Designing an antibody Fv against a RepL domain-containing protein

A binder at this site has to cover hydrophobic side chains on helices while accommodating the charged residues around them and the polar backbone of a neighbouring loop. Burying the former is usually favourable, whereas taking water from the latter is costly unless they find new partners. The target was a plasmid replication protein RepL domain-containing protein from Enterobacterales, and the binder was an antibody Fv. All structures and binding outcomes here were computed rather than measured, so experiments might disagree.

Target sequence: MRGFVRTFRLVEFGKRLSELSPSGQKIFWYLVDIADWKLGRVVTTQAELAERFETTIRTVERAVKELTKQNLIKHKRGIYAINPEFVWGGRSWNIPKASYYTLNAEKLPGVIDFASAAQAINGKKLEEAGRKTLREISARKLRGT

Starting design: VH: QVQLQESGPGLVKPSETLSLTCTVSGFSDDYYDWHWVRQAPGKGLEWLGVIDDDGETEYNTPFTSRLTISVDTSKNQFSLKLSSVTAADTAVYYCARQHKFSIDHWGQGTLVTVSS VL: EIVLTQSPDFQSVTPKEKVTITCRASQSLFGFLHWYQQKPDQSPKLLIKHLFMLASGIPSRFSGSGSGTDFTLTINSLEAEDAATYYCQQYLGIRWTFGQGTKLEIK

In silico complex, binder last:
Amino acid sequence: MRGFVRTFRLVEFGKRLSELSPSGQKIFWYLVDIADWKLGRVVTTQAELAERFETTIRTVERAVKELTKQNLIKHKRGIYAINPEFVWGGRSWNIPKASYYTLNAEKLPGVIDFASAAQAINGKKLEEAGRKTLREISARKLRGT
Amino acid sequence: QVQLQESGPGLVKPSETLSLTCTVSGFSDDYYDWHWVRQAPGKGLEWLGVIDDDGETEYNTPFTSRLTISVDTSKNQFSLKLSSVTAADTAVYYCARQHKFSIDHWGQGTLVTVSS
Amino acid sequence: EIVLTQSPDFQSVTPKEKVTITCRASQSLFGFLHWYQQKPDQSPKLLIKHLFMLASGIPSRFSGSGSGTDFTLTINSLEAEDAATYYCQQYLGIRWTFGQGTKLEIK
């Protein structure tokens, strides 16, 4: 029954934020700002992030590593899942569906033996030629890997 | 395109209840929170409270005994009632829409004067 | 209760100069701070969100910085249209608060 945008565990959250570079903080809040809060995730590429912040892909890679090290996000194949233990920008009853909780268990949505926890997908080739790059064909976003 | 419009009496007598309605127009199928913020003449912004689409509220601490915010989803409206007003409650009252973490749209504001 | 104290309350400024406005919080905000601009006789407008991020359509001469309890809004080369009152706002908790405001006027 809770509909407010929330931040949680303020001291722990603040300590993790304080470990980030300015680029890490900017990228984190951007991901939070544009996330799909039904699943708590962003589908994008490091190249798109680099363009958005007018910086290099190397700088973005470092920032993503900072965020992952602090457990503020999980990142796999163009999916950036926000840790709902600290912040959630949508309805609280969608928190159990957060991609953060399923990202490690999933090989690739829409490629091989697709998990039902992923969105319904029509058996998209995971491979795109055997690469681990996956395009989750959602109505919303192109994945960059 | 979202629009917010405040409406209600511009003059309220001391000790009575100030009552305002914000009418929301424009298409929206996303999740929002709805705020009231006021500004006394020549003074700064003062956050009054918030209501979500499910009717859950949170009020600024000085107002918890006097303030009621409510929503009528069938009319696309949310409302403010402030009881036992004094001259100190004279202000421009804004309704505002929060998308995610910040207010993305404000009403134009309506002046309410508390005077005998 | 999180109190935000801005400094200065009022500043008369010359175009093309750098302007700095501060906001001090009564407790750490961890970067959970927005800035709003309010021009005379207008509703407020979001200027900077999440401490650092310019809102849509905001010129790059505006920037935000700070950490912990001390935050700064900077206008690197003031334009006449920037004459306004600026407010910081915390969103760390459910109960929001605004700073008292900083009014900028053009000399």

Binder residues carry H: for the heavy chain or L: for the light chain, and target residues have no prefix. Numbering runs sequentially along each chain and follows no antibody scheme. Each design was made from, and compared with, the best one so far, called the working design. Initially this was the starting design.

The first design carried H:Y31F and was predicted to perform worse against the target than the working design. In CDR-H1, the tyrosine had hydrogen-bonded to the backbone of G3 and F4 and rested against G3, G90 and R91. Phenylalanine touched only R91, in a shifted pose. The missing hydroxyl had probably helped hold this loop against the target's N-terminal segment. The tyrosine was kept.

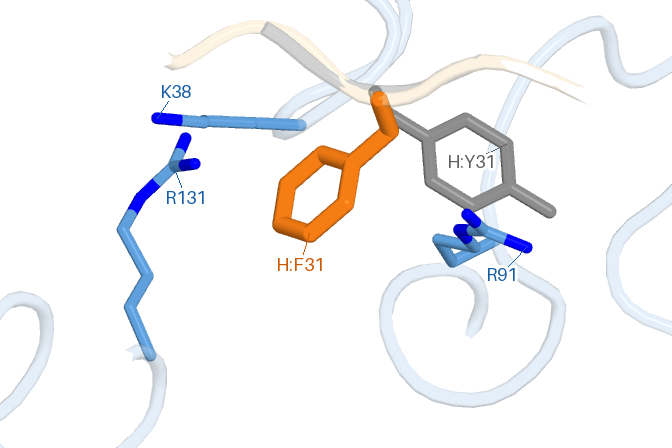
H:Y31F near K38, R91 and R131, with the old binder laid onto the new pose, the old side chain gray, the new one orange and target residues blue. Dashes in these pictures mark polar contacts in a single prediction; the text counts only contacts that most of the models share.

In simulations of the complex, H:D53R + L:I94D was predicted to bind far less favourably than the working design. H:D53 in CDR-H2 had formed a salt bridge with R91, while L:I94 in CDR-L3 had no consistent target contact. The new design could not be placed reliably on the target. Arginine facing arginine may have turned attraction into repulsion, but neither change was tested alone. Both were dropped.

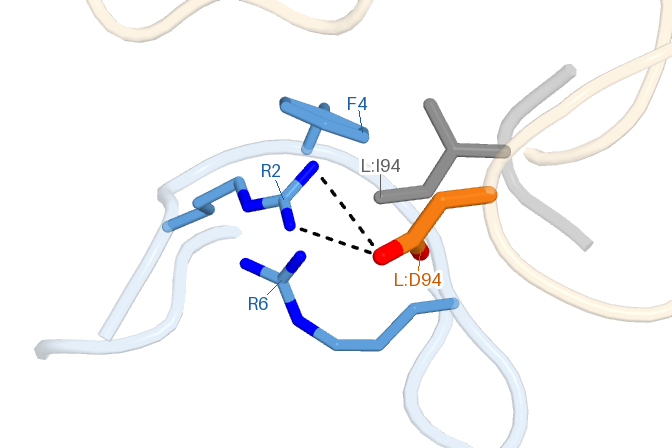
L:I94D with target residues R2, F4 and R6.

The L:F30S design was a far weaker predicted binder than the working design. This CDR-L1 ring had lain against G14, where the lack of a side chain leaves a flat patch of helix. With serine, no dependable pose emerged, plausibly because a small polar residue could not cover that patch. The phenylalanine stayed.

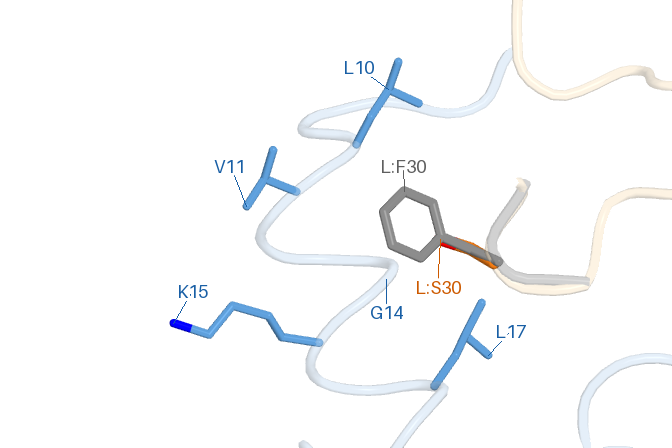
L:F30S laid onto the earlier pose, beside L10, V11, G14, K15 and L17.

With L:F52Y, predicted performance was on par with the working design. The CDR-L2 ring still met Q25 and K26 and now reached P22 as well. As the pose moved, H:F101 gained contact with W29 and L:F30 with K15, but H:D53 lost its salt bridge to R91. The hydroxyl seemed tolerable among these polar neighbours, with gains and losses perhaps cancelling. The change was not adopted.

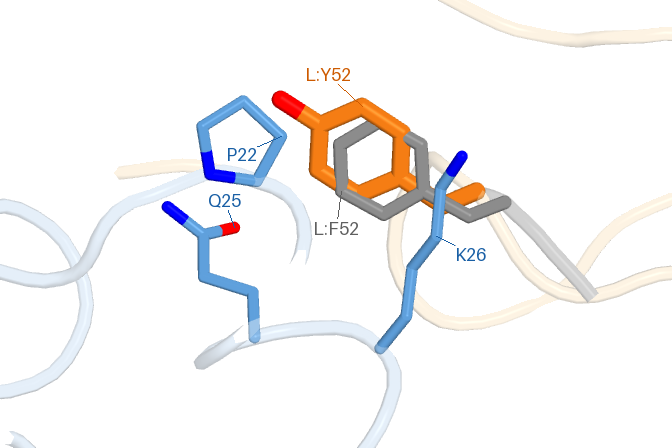
L:F52Y with P22, Q25 and K26.

In the modelled complex, L:F32Y was expected to bind far less favourably than the working design. The CDR-L1 phenylalanine had sat among F13, L17 and W29, and the tyrosine version had no trustworthy pose. This was the same substitution as at L:F52, but in hydrophobic surroundings that probably offered a hydroxyl too little room or no partner. It was discarded.

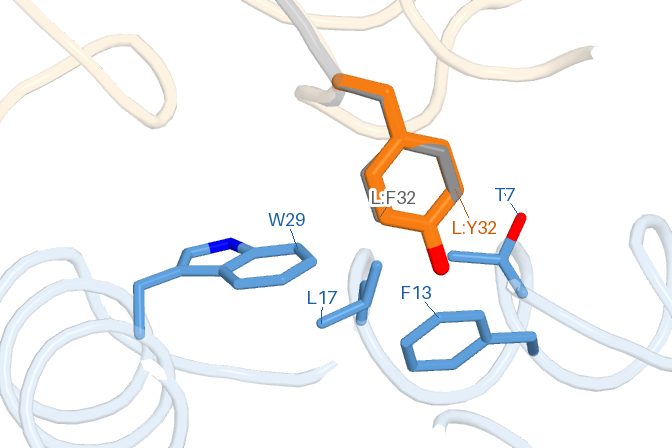
L:F32Y laid onto the earlier pose, beside T7, F13, L17 and W29.

Set against the working design, H:K100L was predicted to be a stronger binder. The CDR-H3 lysine had touched D33 and W37 and hydrogen-bonded to the D33 backbone. Leucine settled against V32, W37 and G89, a largely nonpolar patch that likely suited it better. The pose shifted, bringing a backbone hydrogen bond between H:Y31 and G89, a salt bridge from H:D52 to R2, and contact between H:F101 and L10. In exchange, H:D33 and H:V50 left F4, and H:D54 lost its salt bridge to R91. This became the working design.

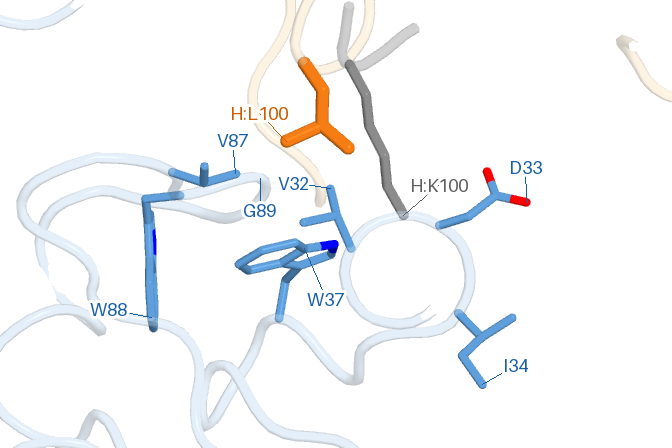
H:K100L with V32, D33, W37, V87 and G89.

The L:F32V design was computed to perform far worse than the new working design. By now the phenylalanine lay across L10, F13, G14 and L17, and with valine the binder's position became uncertain. Valine is hydrophobic but probably too short to span that surface. Together with the tyrosine result, this suggested a need for both the reach of a ring and a nonpolar tip. L:F32 was retained.

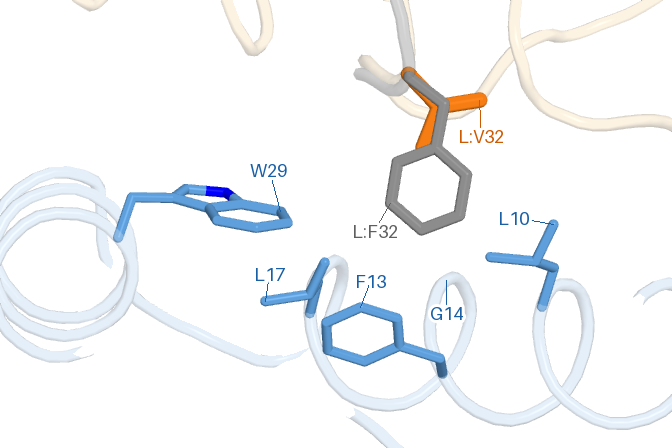
L:F32V laid onto the earlier pose, beside L10, F13, G14, L17 and W29.

Simulated with the target, L:M53Y was predicted to bind far less favourably than the working design. The CDR-L2 methionine had leaned on W29, and no reliable arrangement was found with tyrosine. A rigid, bulky ring may not have fitted where a flexible chain could mould itself to the tryptophan. The methionine stayed.

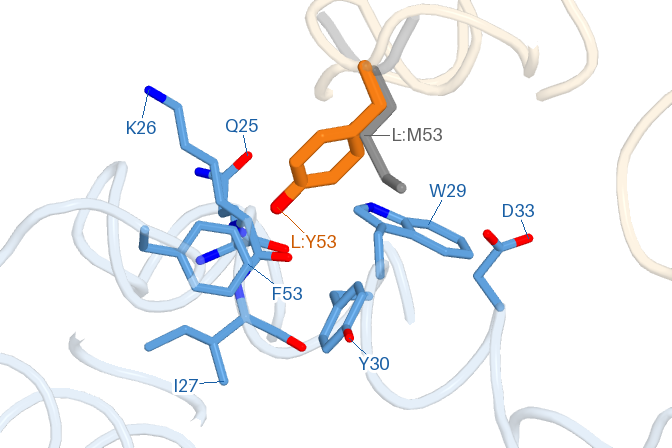
L:M53Y laid onto the earlier pose, near K26, W29, Y30 and D33.

The H:L100K + L:G31S design was a weaker predicted binder than the working design. The restored lysine touched D33 in place of V32, W37 and G89, and the interactions that H:Y31, H:D52 and H:F101 had gained alongside leucine disappeared. In CDR-L1, serine only grazed L17 and Q25, where glycine had made no lasting contact. The earlier comparison of lysine and leucine pointed to the reversal as a likely cause, although the serine's share was unknown. Neither change was kept.

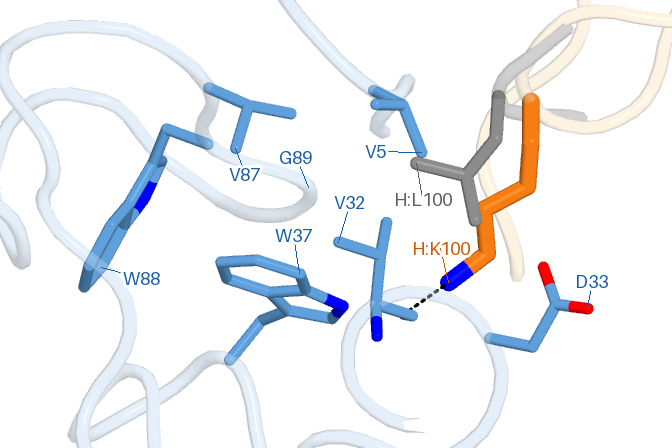
H:L100K with V32, D33, W37 and G89.

With H:Y31D + H:D52F, the binder was predicted to perform far better than the working design. H:Y31 had touched G90 and shared a backbone hydrogen bond with G89. Aspartate there instead formed a salt bridge with R91 and a hydrogen bond to the S92 backbone. In CDR-H2, H:D52 had been paired with R2, whereas phenylalanine lay against R6, which also gained a salt bridge from H:D54. Elsewhere, H:H99 met G89 and L:F30 reached S18, while L:L92 left L10.

Arginine offers both a charge for a carboxylate and a broad surface for a ring, and the new arrangement appeared to use both features. The gain could not be assigned to either change alone. Both were carried into the working design, joining H:K100L.

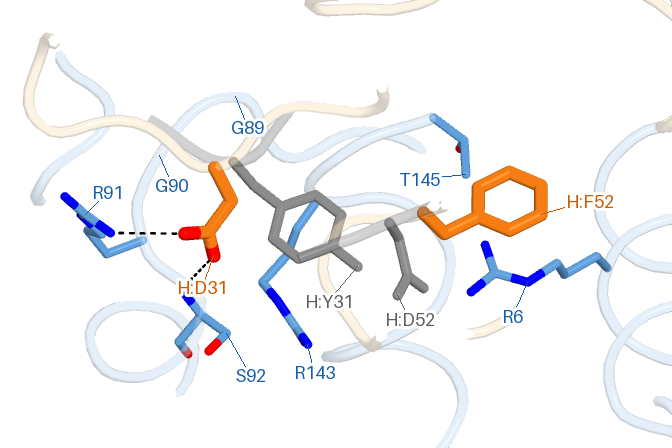
H:Y31D + H:D52F with R6, G89, G90, R91 and S92.

In simulations, L:I94N was predicted to bind less favourably than this working design. Although it had no regular partner at the start, the CDR-L3 isoleucine now rested against G3 and R6. Asparagine held neither contact, the pose moved, and L:F30 slipped off S18. A polar amide was presumably a poor substitute for the nonpolar surface of isoleucine. The change was dropped.

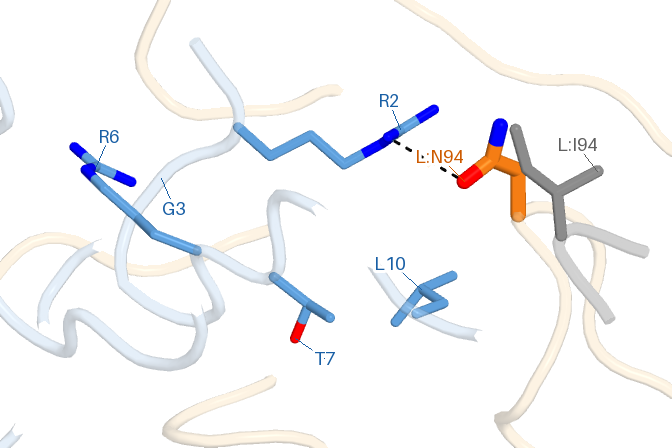
L:I94N with R2, G3, R6, T7 and L10.

Compared with the working design, H:D33N + H:L100K was a far weaker binder in the predictions. H:D33 in CDR-H1 had no persistent target contact, and asparagine merely brushed F4. Lysine again exchanged V32, W37 and G89 for the target's D33, and it hydrogen-bonded to the backbone of D33 and G3. In the altered pose, H:F52 and H:D54 both lost R6, and H:D31 lost S92. The new hydrogen bonds apparently did not make up for these losses, and the pair was set aside.

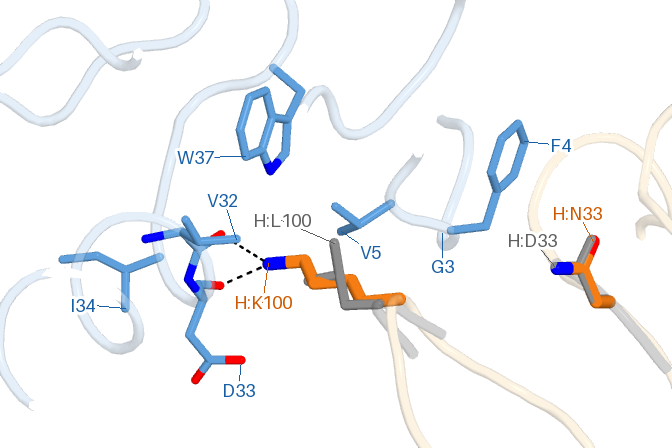
H:D33N + H:L100K near G3, F4, V32, D33 and W37, with the old binder laid onto the new pose.

On its own, H:D33N was predicted to perform worse than the working design. Neither side chain touched the target consistently, so direct contacts did not explain the result. The pose shifted, however, separating H:H99 from G89 and L:F30 from S18 and breaking the salt bridge from H:D31 to R91. The aspartate may have supported the interface indirectly. The loss was smaller than for the preceding pair, suggesting that lysine had added its own cost there. H:D33 was kept.

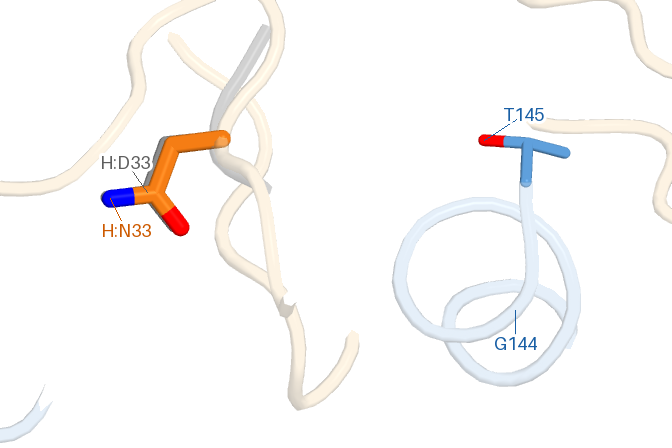
H:D33N with G144 and T145.

In complex with the target, H:D54I + L:I94T was computed to bind less favourably than the working design. Isoleucine in CDR-H2 gave up the salt bridge with R6 and touched R2 and K132 instead. Threonine in CDR-L3 only skimmed G3, R6 and T7, where L:I94 had sat against G3 and R6. Both changes seemed to loosen the hold on R6, though their effects could not be separated. Neither was adopted.

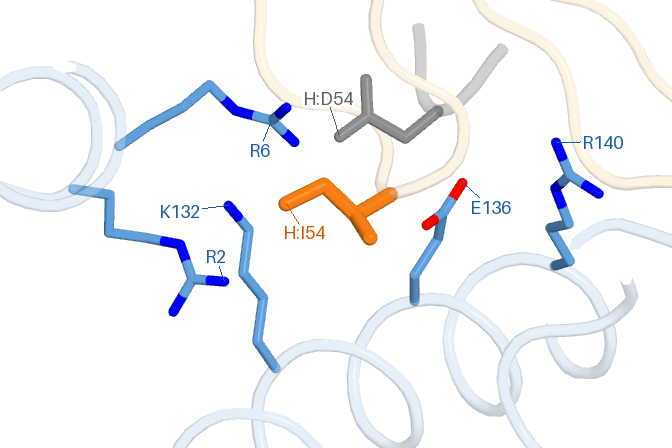
H:D54I with R2, R6, K132, E136 and R140.

The best design overall was H:Y31D + H:D52F + H:K100L, with the light chain unchanged. It was predicted to bind far better than the starting design, and its interface was modelled with confidence.

Final design: VH: QVQLQESGPGLVKPSETLSLTCTVSGFSDDDYDWHWVRQAPGKGLEWLGVIFDDGETEYNTPFTSRLTISVDTSKNQFSLKLSSVTAADTAVYYCARQHLFSIDHWGQGTLVTVSS VL: EIVLTQSPDFQSVTPKEKVTITCRASQSLFGFLHWYQQKPDQSPKLLIKHLFMLASGIPSRFSGSGSGTDFTLTINSLEAEDAATYYCQQYLGIRWTFGQGTKLEIK

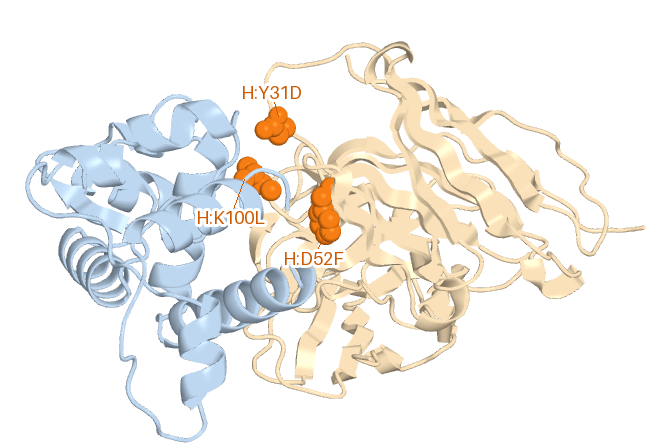
The whole final complex, with the target pale blue, the binder pale orange and the side chains that differ from the start as orange spheres.

Overall, the predictions favoured a close-fitting hydrophobic core. They called for phenylalanine at L:F30 and L:F32 over the helical surface around G14, leucine at H:L100 against V32, W37 and G89, and a flexible side chain at L:M53 beside W29. H:F101 also sat in this core and L:K49 paired with D33, although neither was varied. Around the core, the favoured arrangement placed acids at H:D31 and H:D54 opposite R91 and R6 respectively, with the ring of H:F52 and the nonpolar L:I94 also against R6.

The predictions argued against serine at L:F30, a smaller or hydroxyl-bearing residue at L:F32, tyrosine at L:M53, lysine at H:L100 and a polar replacement for L:I94. They also disfavoured neutralising H:D33, despite its lack of steady contact. Replacing the acids H:D53 and H:D54 looked risky, on the evidence of paired changes only. L:F52, among polar neighbours, accepted either phenylalanine or tyrosine.